# Design review: a minibinder for a Bradyrhizobium cytochrome c domain-containing protein

The target is a cytochrome c domain-containing protein from Bradyrhizobium.

Target sequence: MTLKNWCAVLAFPAIAATSAMAQSNAPPSSNAKQDAPRLVEVMSLAQIQHLKLWYAGKAKNWDLAAHELRQLTNSLAQAAIFYPSIPISNVTTMKEPLLSVADAIAAGDDRKFAASMRGLSDGCNACHSSMDRSFIVIGVPSGGQPPANQIFAPSGHGRKK

Starting binder sequence: MLEFLRKYSDAQLARFFRFIARLPPKRRIYFLSEVFGIDVDDEVEPPTEEEIEAFRAFLRSLQ

Every structure and every effect on binding described here is a computational prediction, not a measurement.

## 1. K26R+S33Y

Both mutations fall in binder helix 3, where K26 grazes target D35 and S33 has no lasting contact. Once they are introduced, the predicted interaction stays about the same, and the starting sequence remains the working design. R26 also only grazes target D35, and Y33 finds no partner, so the interface appears to gain little.

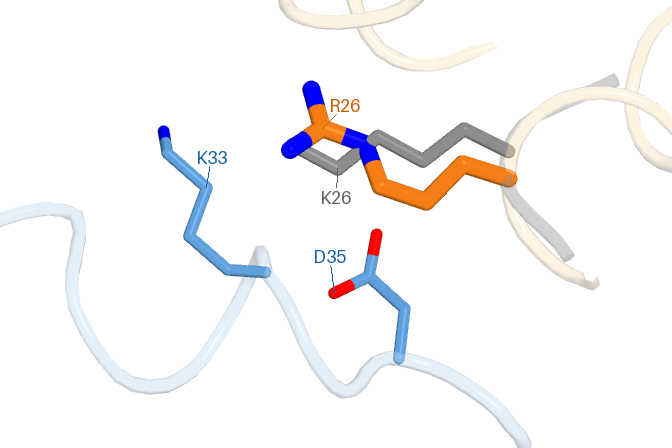
K26R near target K33 and D35, with the old binder laid onto the new pose (old side chain gray, new orange, target residues blue). Throughout, dashed lines are the polar contacts of just the one model drawn; the discussion ignores those that don't recur across predictions.

## 2. I29A+I38V

I29 in binder helix 3 rests on target F82, and loop residue I38 on target N74. Bearing both substitutions, the binder is predicted to bind with similar strength, and neither is kept. The smaller side chains retain their partners, and V38 adds target Q78. As the pose shifts, binder L2 gains target L98 while binder L13 loses target K95, changes that may offset each other.

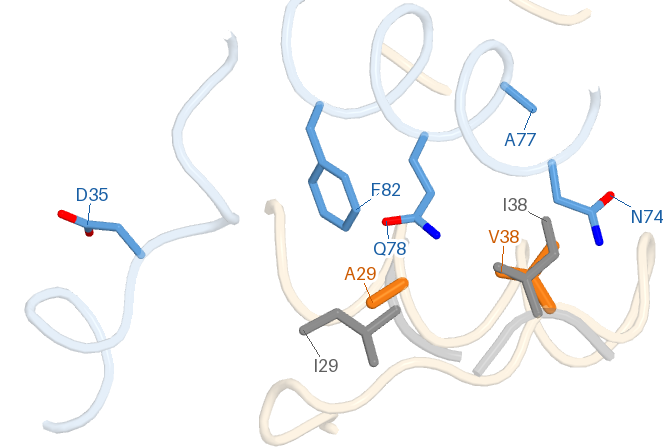
I29A+I38V with target D35, N74, A77, Q78 and F82.

## 3. P25I+F31L

In binder helix 3, P25 lightly touches target D35 and F82, while F31 has no stable contact. Predicted binding improves after P25I+F31L, and this variant becomes the working design.

I25 packs against target A36 and F82, while L31 still lacks a partner. The shifted pose also brings binder R28 and V40 onto target F82, and binder L2 onto target L98. Fuller burial of that aromatic ring is a plausible reason, though neither mutation is tested alone.

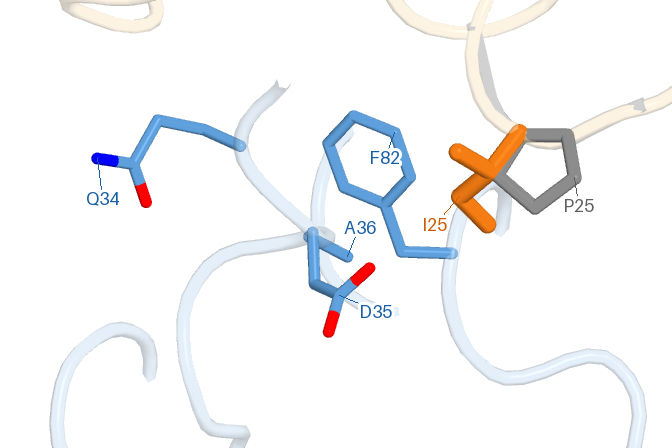
P25I beside target Q34, D35, A36 and F82.

## 4. S33Y

Binder S33, in helix 3, has no regular partner on the target. With S33Y in place, the target is predicted to be engaged about as well as by the working design, which stands. The pose moves, but the tyrosine forms no lasting contact, which probably explains why its bulk matters little.

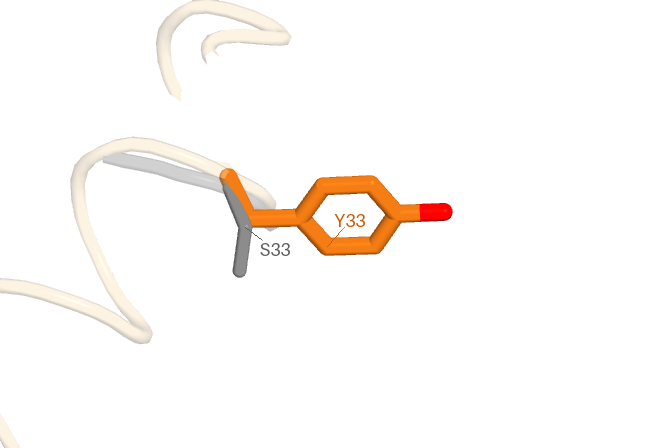
S33Y, with the old binder laid onto the new pose and no target residue close enough to draw.

## 5. A21R

A21 in binder helix 2 sits against target P84. Once A21R is introduced, the modelled interaction strengthens, and the mutation is carried forward.

R21 hydrogen-bonds to the backbone of target A80, Y83, P84 and I86, and lies against target P84 and I88. Its branched guanidinium group likely suits this loop because it can donate to backbone carbonyls in several directions. In the adjusted pose, binder L5 gains a backbone hydrogen bond to target K95, binder V40 meets target P37, and binder L32 leaves target Q78.

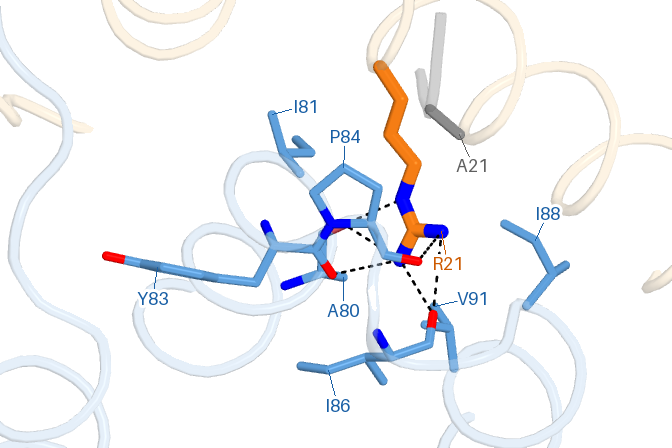
A21R among target A80, I81, Y83, P84, I86, I88 and V91.

## 6. R21K+I38L

Binder R21 holds that backbone network, and loop residue I38 touches target N74 and Q78. Bearing R21K+I38L, the binder is predicted to bind far less strongly, and the variant is dropped.

K21 keeps the packing but hydrogen-bonds only to target P84. L38 keeps its partners, while binder V40 loses target P37, Q78 and F82, and binder L32 regains target Q78. Lysine probably cannot replace arginine's spread of donors, although I38L may share responsibility.

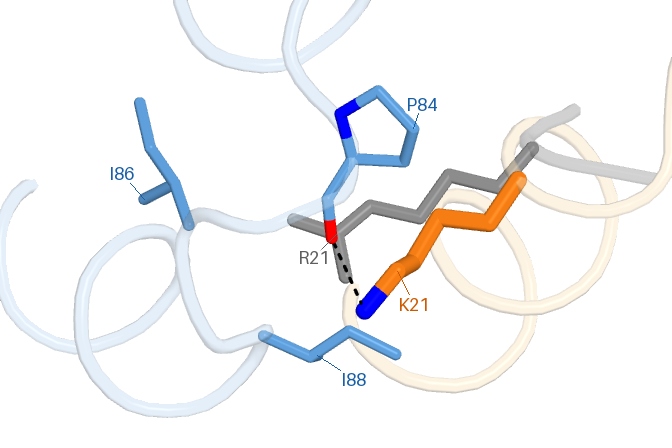
R21K near target P84, I86 and I88, with the old binder laid onto the new pose.

## 7. R28D+I29K

In binder helix 3, R28 hydrogen-bonds to the backbone of target I81 and leans on target I81 and F82, while I29 contacts target D35 and F82. Predicted binding remains comparable after R28D+I29K, so the working design is unchanged.

D28 keeps its packing against target I81 and forms a salt bridge with target K33, but K29 only brushes target F82. Binder R21 gains target I81, and binder V40 loses target P37 and F82. The new charge pair may compensate for the losses.

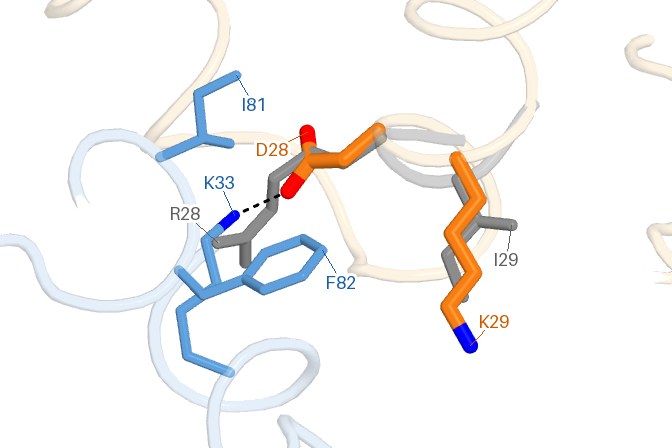
R28D+I29K near target K33, I81 and F82, with the old binder laid onto the new pose.

## 8. D39P+D42V

Neither of these binder loop aspartates contacts the target consistently. With both mutations in place, predicted engagement roughly matches the working design, and neither is adopted. P39 skims target Q78 and V42 skims target D35, while binder V40 loses target P37 and Q78. The loop seems to trade contacts without net benefit.

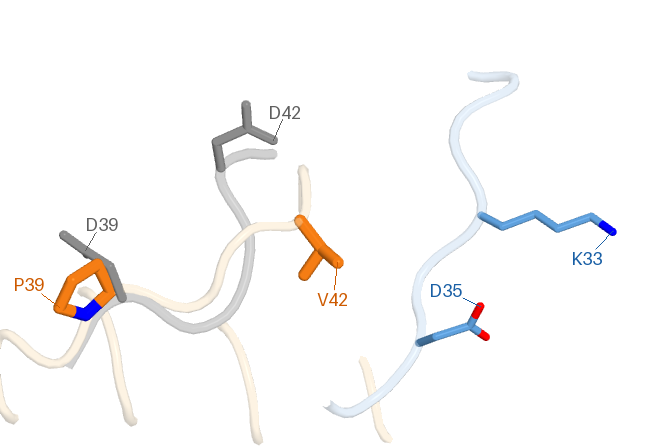
D39P+D42V with target K33 and D35, the old binder laid onto the new pose.

## 9. D41G

Binder loop residue D41 makes glancing contact with target Q34 and D35. Once D41G is introduced, the computed interaction strengthens, and the mutation joins the working design. G41 has no steady partner and binder L2 loses target L98, so the contacts do not explain the gain. Removing a negative charge near target D35, or freeing the loop backbone, might help.

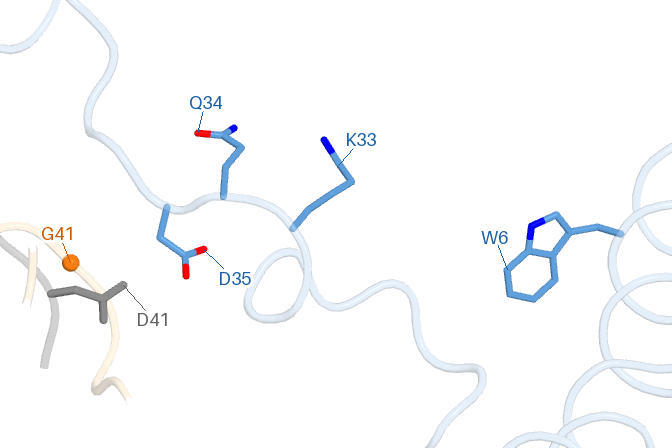
D41G with target W6, K33, Q34 and D35.

## 10. L5M+I29A

L5 in binder helix 1 lightly touches target T73, K95, L98 and L99, and binder I29 rests on target D35 and F82. Bearing this pair, the binder is expected to bind less strongly, and the variant is set aside.

M5 settles against target T73 and L98 with a backbone hydrogen bond to target K95, and binder L2 regains target L98. A29 merely grazes target F82. That loss may outweigh the gains, although I29A is tolerated in variant 2, where the alanine stays packed.

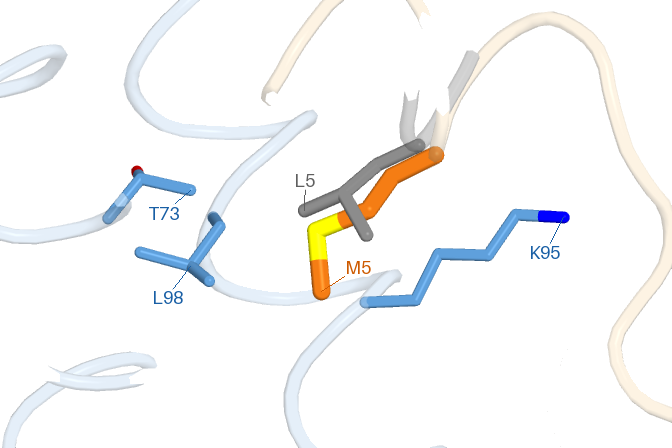
L5M beside target T73, K95 and L98.

## 11. Y8D

Y8, in the loop after binder helix 1, makes a backbone hydrogen bond to target K95. Predicted binding deteriorates after Y8D, so tyrosine stays.

D8 keeps the bond and touches target L3, while binder F55, L59 and L62 meet target L10, C7 and L3, respectively. These added contacts near the target's N-terminus do not explain the decline. The aromatic ring may help support the binder's own structure.

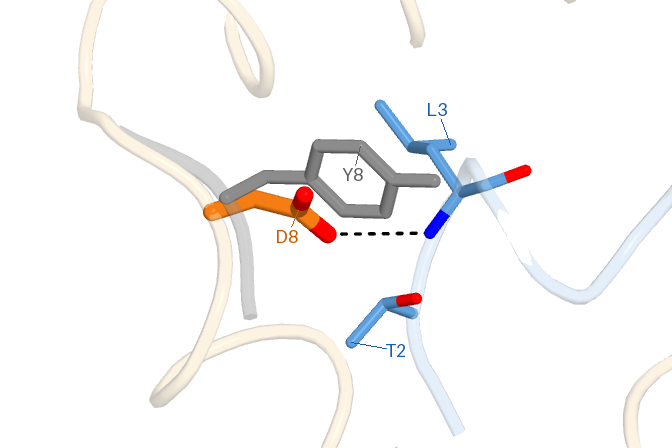
Y8D near target T2 and L3, with the old binder laid onto the new pose.

## 12. S33Y

Binder S33 still lacks a target partner in the design carrying G41. With S33Y in place, modelled engagement is about as good as before, and serine is retained. Binder L2 recovers target L98 as the pose moves, but Y33 itself again makes no lasting contact.

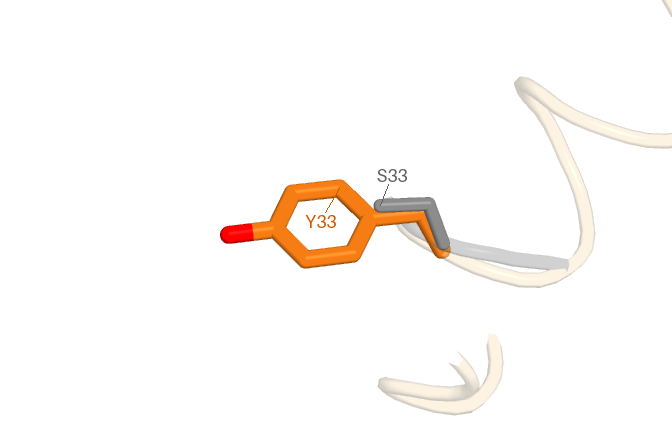
S33Y with no target residue in drawing range, the old binder laid onto the new pose.

## 13. S9M+L32F

Binder loop residue S9 brushes target K95, and L32 in helix 3 sits against target I81 and F82. Once both mutations are introduced, the predicted interaction weakens sharply, and they are discarded. The variant cannot be placed reliably on the target, so its contacts are unknown. Phenylalanine may crowd a site that fits leucine, but S9M could also be responsible.

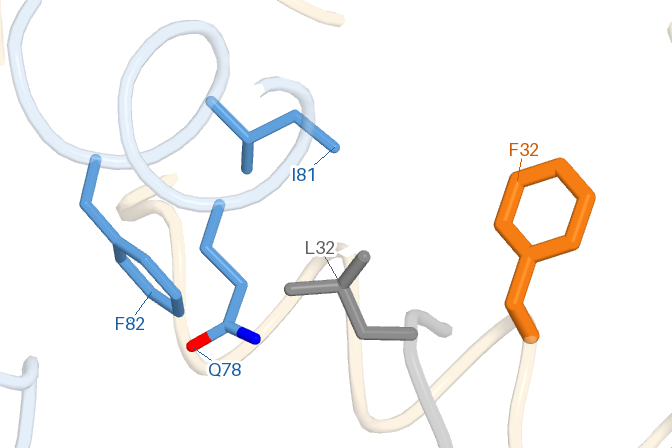
L32F near target Q78, I81 and F82, with the variant laid onto the earlier design's pose.

## 14. L5M+D42V

Binder L5 is only loosely in touch with target T73, K95, L98 and L99, and loop residue D42 has no steady partner. Bearing both substitutions, the binder has about the same predicted affinity, and the working design stands.

M5 packs against target K95 and L98 and makes a backbone hydrogen bond to the former, while V42 skims target Q34 and D35. Binder L2 gains target L98, but binder R28 loses target F82, possibly cancelling the benefit.

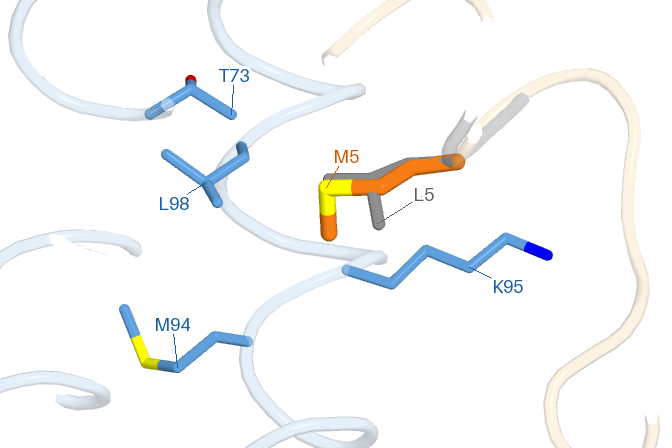
L5M with target T73, M94, K95 and L98.

## 15. S33Y+D42V

Neither binder S33 in helix 3 nor D42 in the following loop holds a target contact. Predicted binding improves after S33Y+D42V, and both enter the working design.

Y33 still has no partner and V42 only grazes target D35, so the contacts offer little explanation. S33Y alone changes little, as does D42V in its other pairings. The gain may need both, but D42V is never tested by itself.

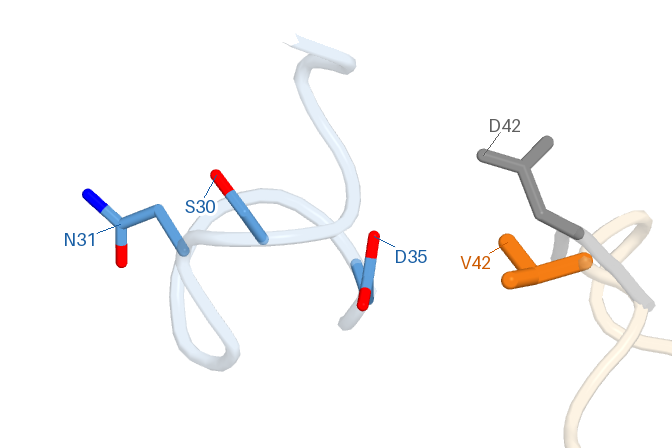
D42V near target S30, N31 and D35.

## 16. L13F

L13 in binder helix 2 lies against target K95. With L13F in place, the target is predicted to be engaged worse than by the working design, so leucine stays.

F13 contacts target V91 and T92 instead. Binder D10 loses target T92, while binder L5 gains target K95, L98 and L99. The larger, rigid ring probably rearranges the local packing into a poorer fit.

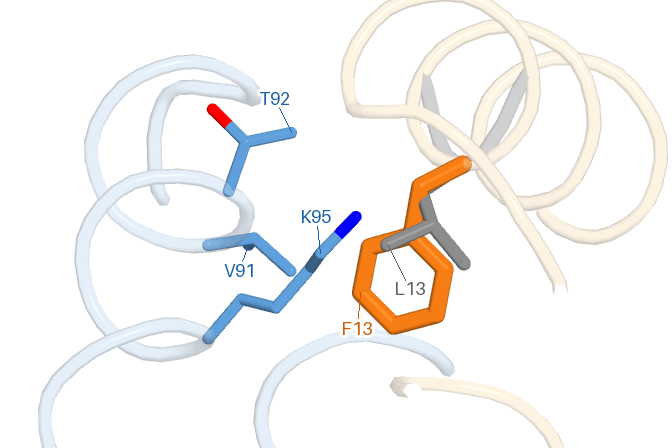
L13F beside target V91, T92 and K95.

## 17. F17I

F17 in binder helix 2 covers target A80, I81 and V91. Once F17I is introduced, the predicted interaction persists at about the same strength, and the mutation is not kept. I17 touches target I88 instead, and binder L13 gains target T92. This hydrophobic patch appears to accept more than one nonpolar shape.

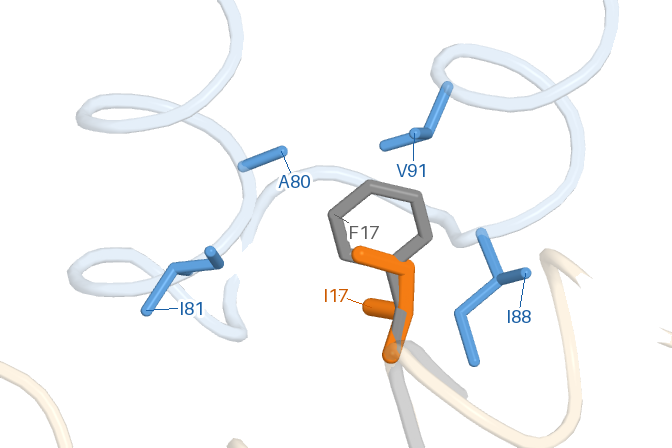
F17I with target A80, I81, I88 and V91.

## 18. D10S

D10 in binder helix 2 touches target T92 and forms a salt bridge with target K95. Bearing D10S, the binder is expected to bind about as strongly, and aspartate is retained. S10 only brushes those partners, while binder I25 gains target Q34 and binder I29 loses target D35. The salt bridge seems dispensable, perhaps because water competes for both charges.

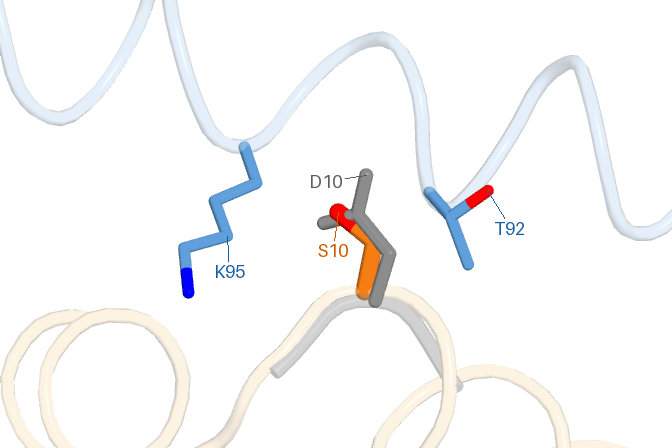
D10S beside target T92 and K95.

## 19. M1T

M1, at the binder's N-terminus, rests on target T73 and A77. Predicted binding deteriorates after M1T, and methionine stays. T1 keeps target T73 and hydrogen-bonds to target N74, but loses target A77. The short polar side chain apparently cannot make up for methionine's nonpolar reach.

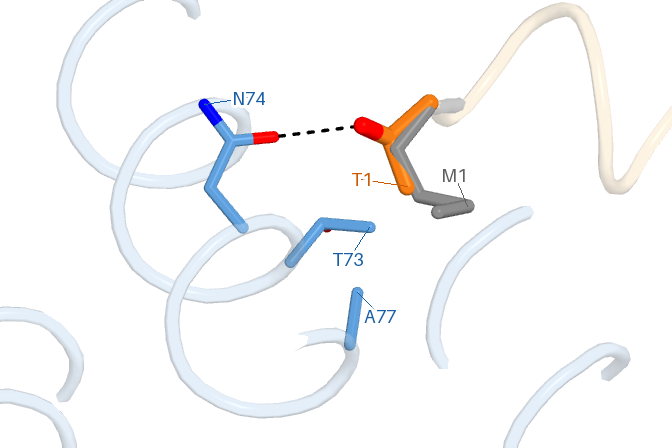
M1T with target T73, N74 and A77.

## The resulting design

The best design is variant 15, which carries A21R+P25I+F31L+S33Y+D41G+D42V. It is predicted to bind far better than the starting design, and its interface is modelled with confidence.

Final binder sequence: MLEFLRKYSDAQLARFFRFIRRLPIKRRIYLLYEVFGIDVGVEVEPPTEEEIEAFRAFLRSLQ

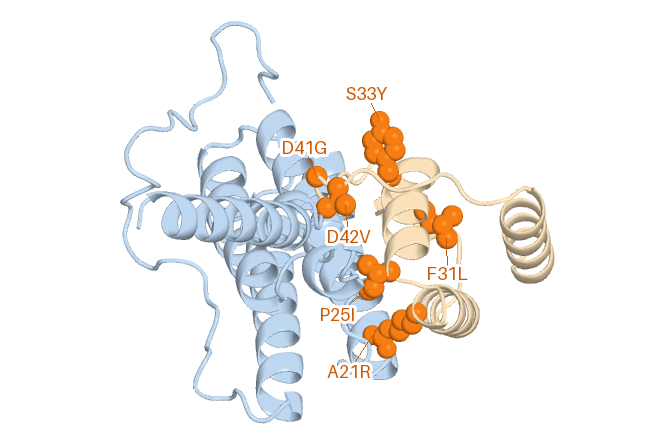
The final complex, with the target pale blue, the binder pale orange and side chains that differ from the start as orange spheres.

## What this target wants from a binder

The predictions favor arginine at binder position 21, bonding to the target backbone at A80, Y83, P84 and I86. They also favor nonpolar cover over target I81 and F82, supplied by binder F17, I20, I25, I29, L32 and V40, with help from R28. Position 17 tolerates isoleucine, and R28D+I29K is tolerated as a pair.

Along the target's helices, the favored binder keeps methionine at position 1 against target T73 and A77, and tyrosine at 8 and leucine at 13 by target K95. Binder L2 adds nonpolar packing and binder R6 pairs with target D103, though neither is varied. The salt bridge from binder D10 appears optional. In the binder loop near target D35, the predictions favor glycine over aspartate at 41, and valine at 42 when combined with tyrosine at 33.

The mutations to avoid on this evidence are M1T, Y8D, L13F and L5M+I29A, and above all R21K+I38L and S9M+L32F, whose large predicted losses cannot be assigned to either member alone.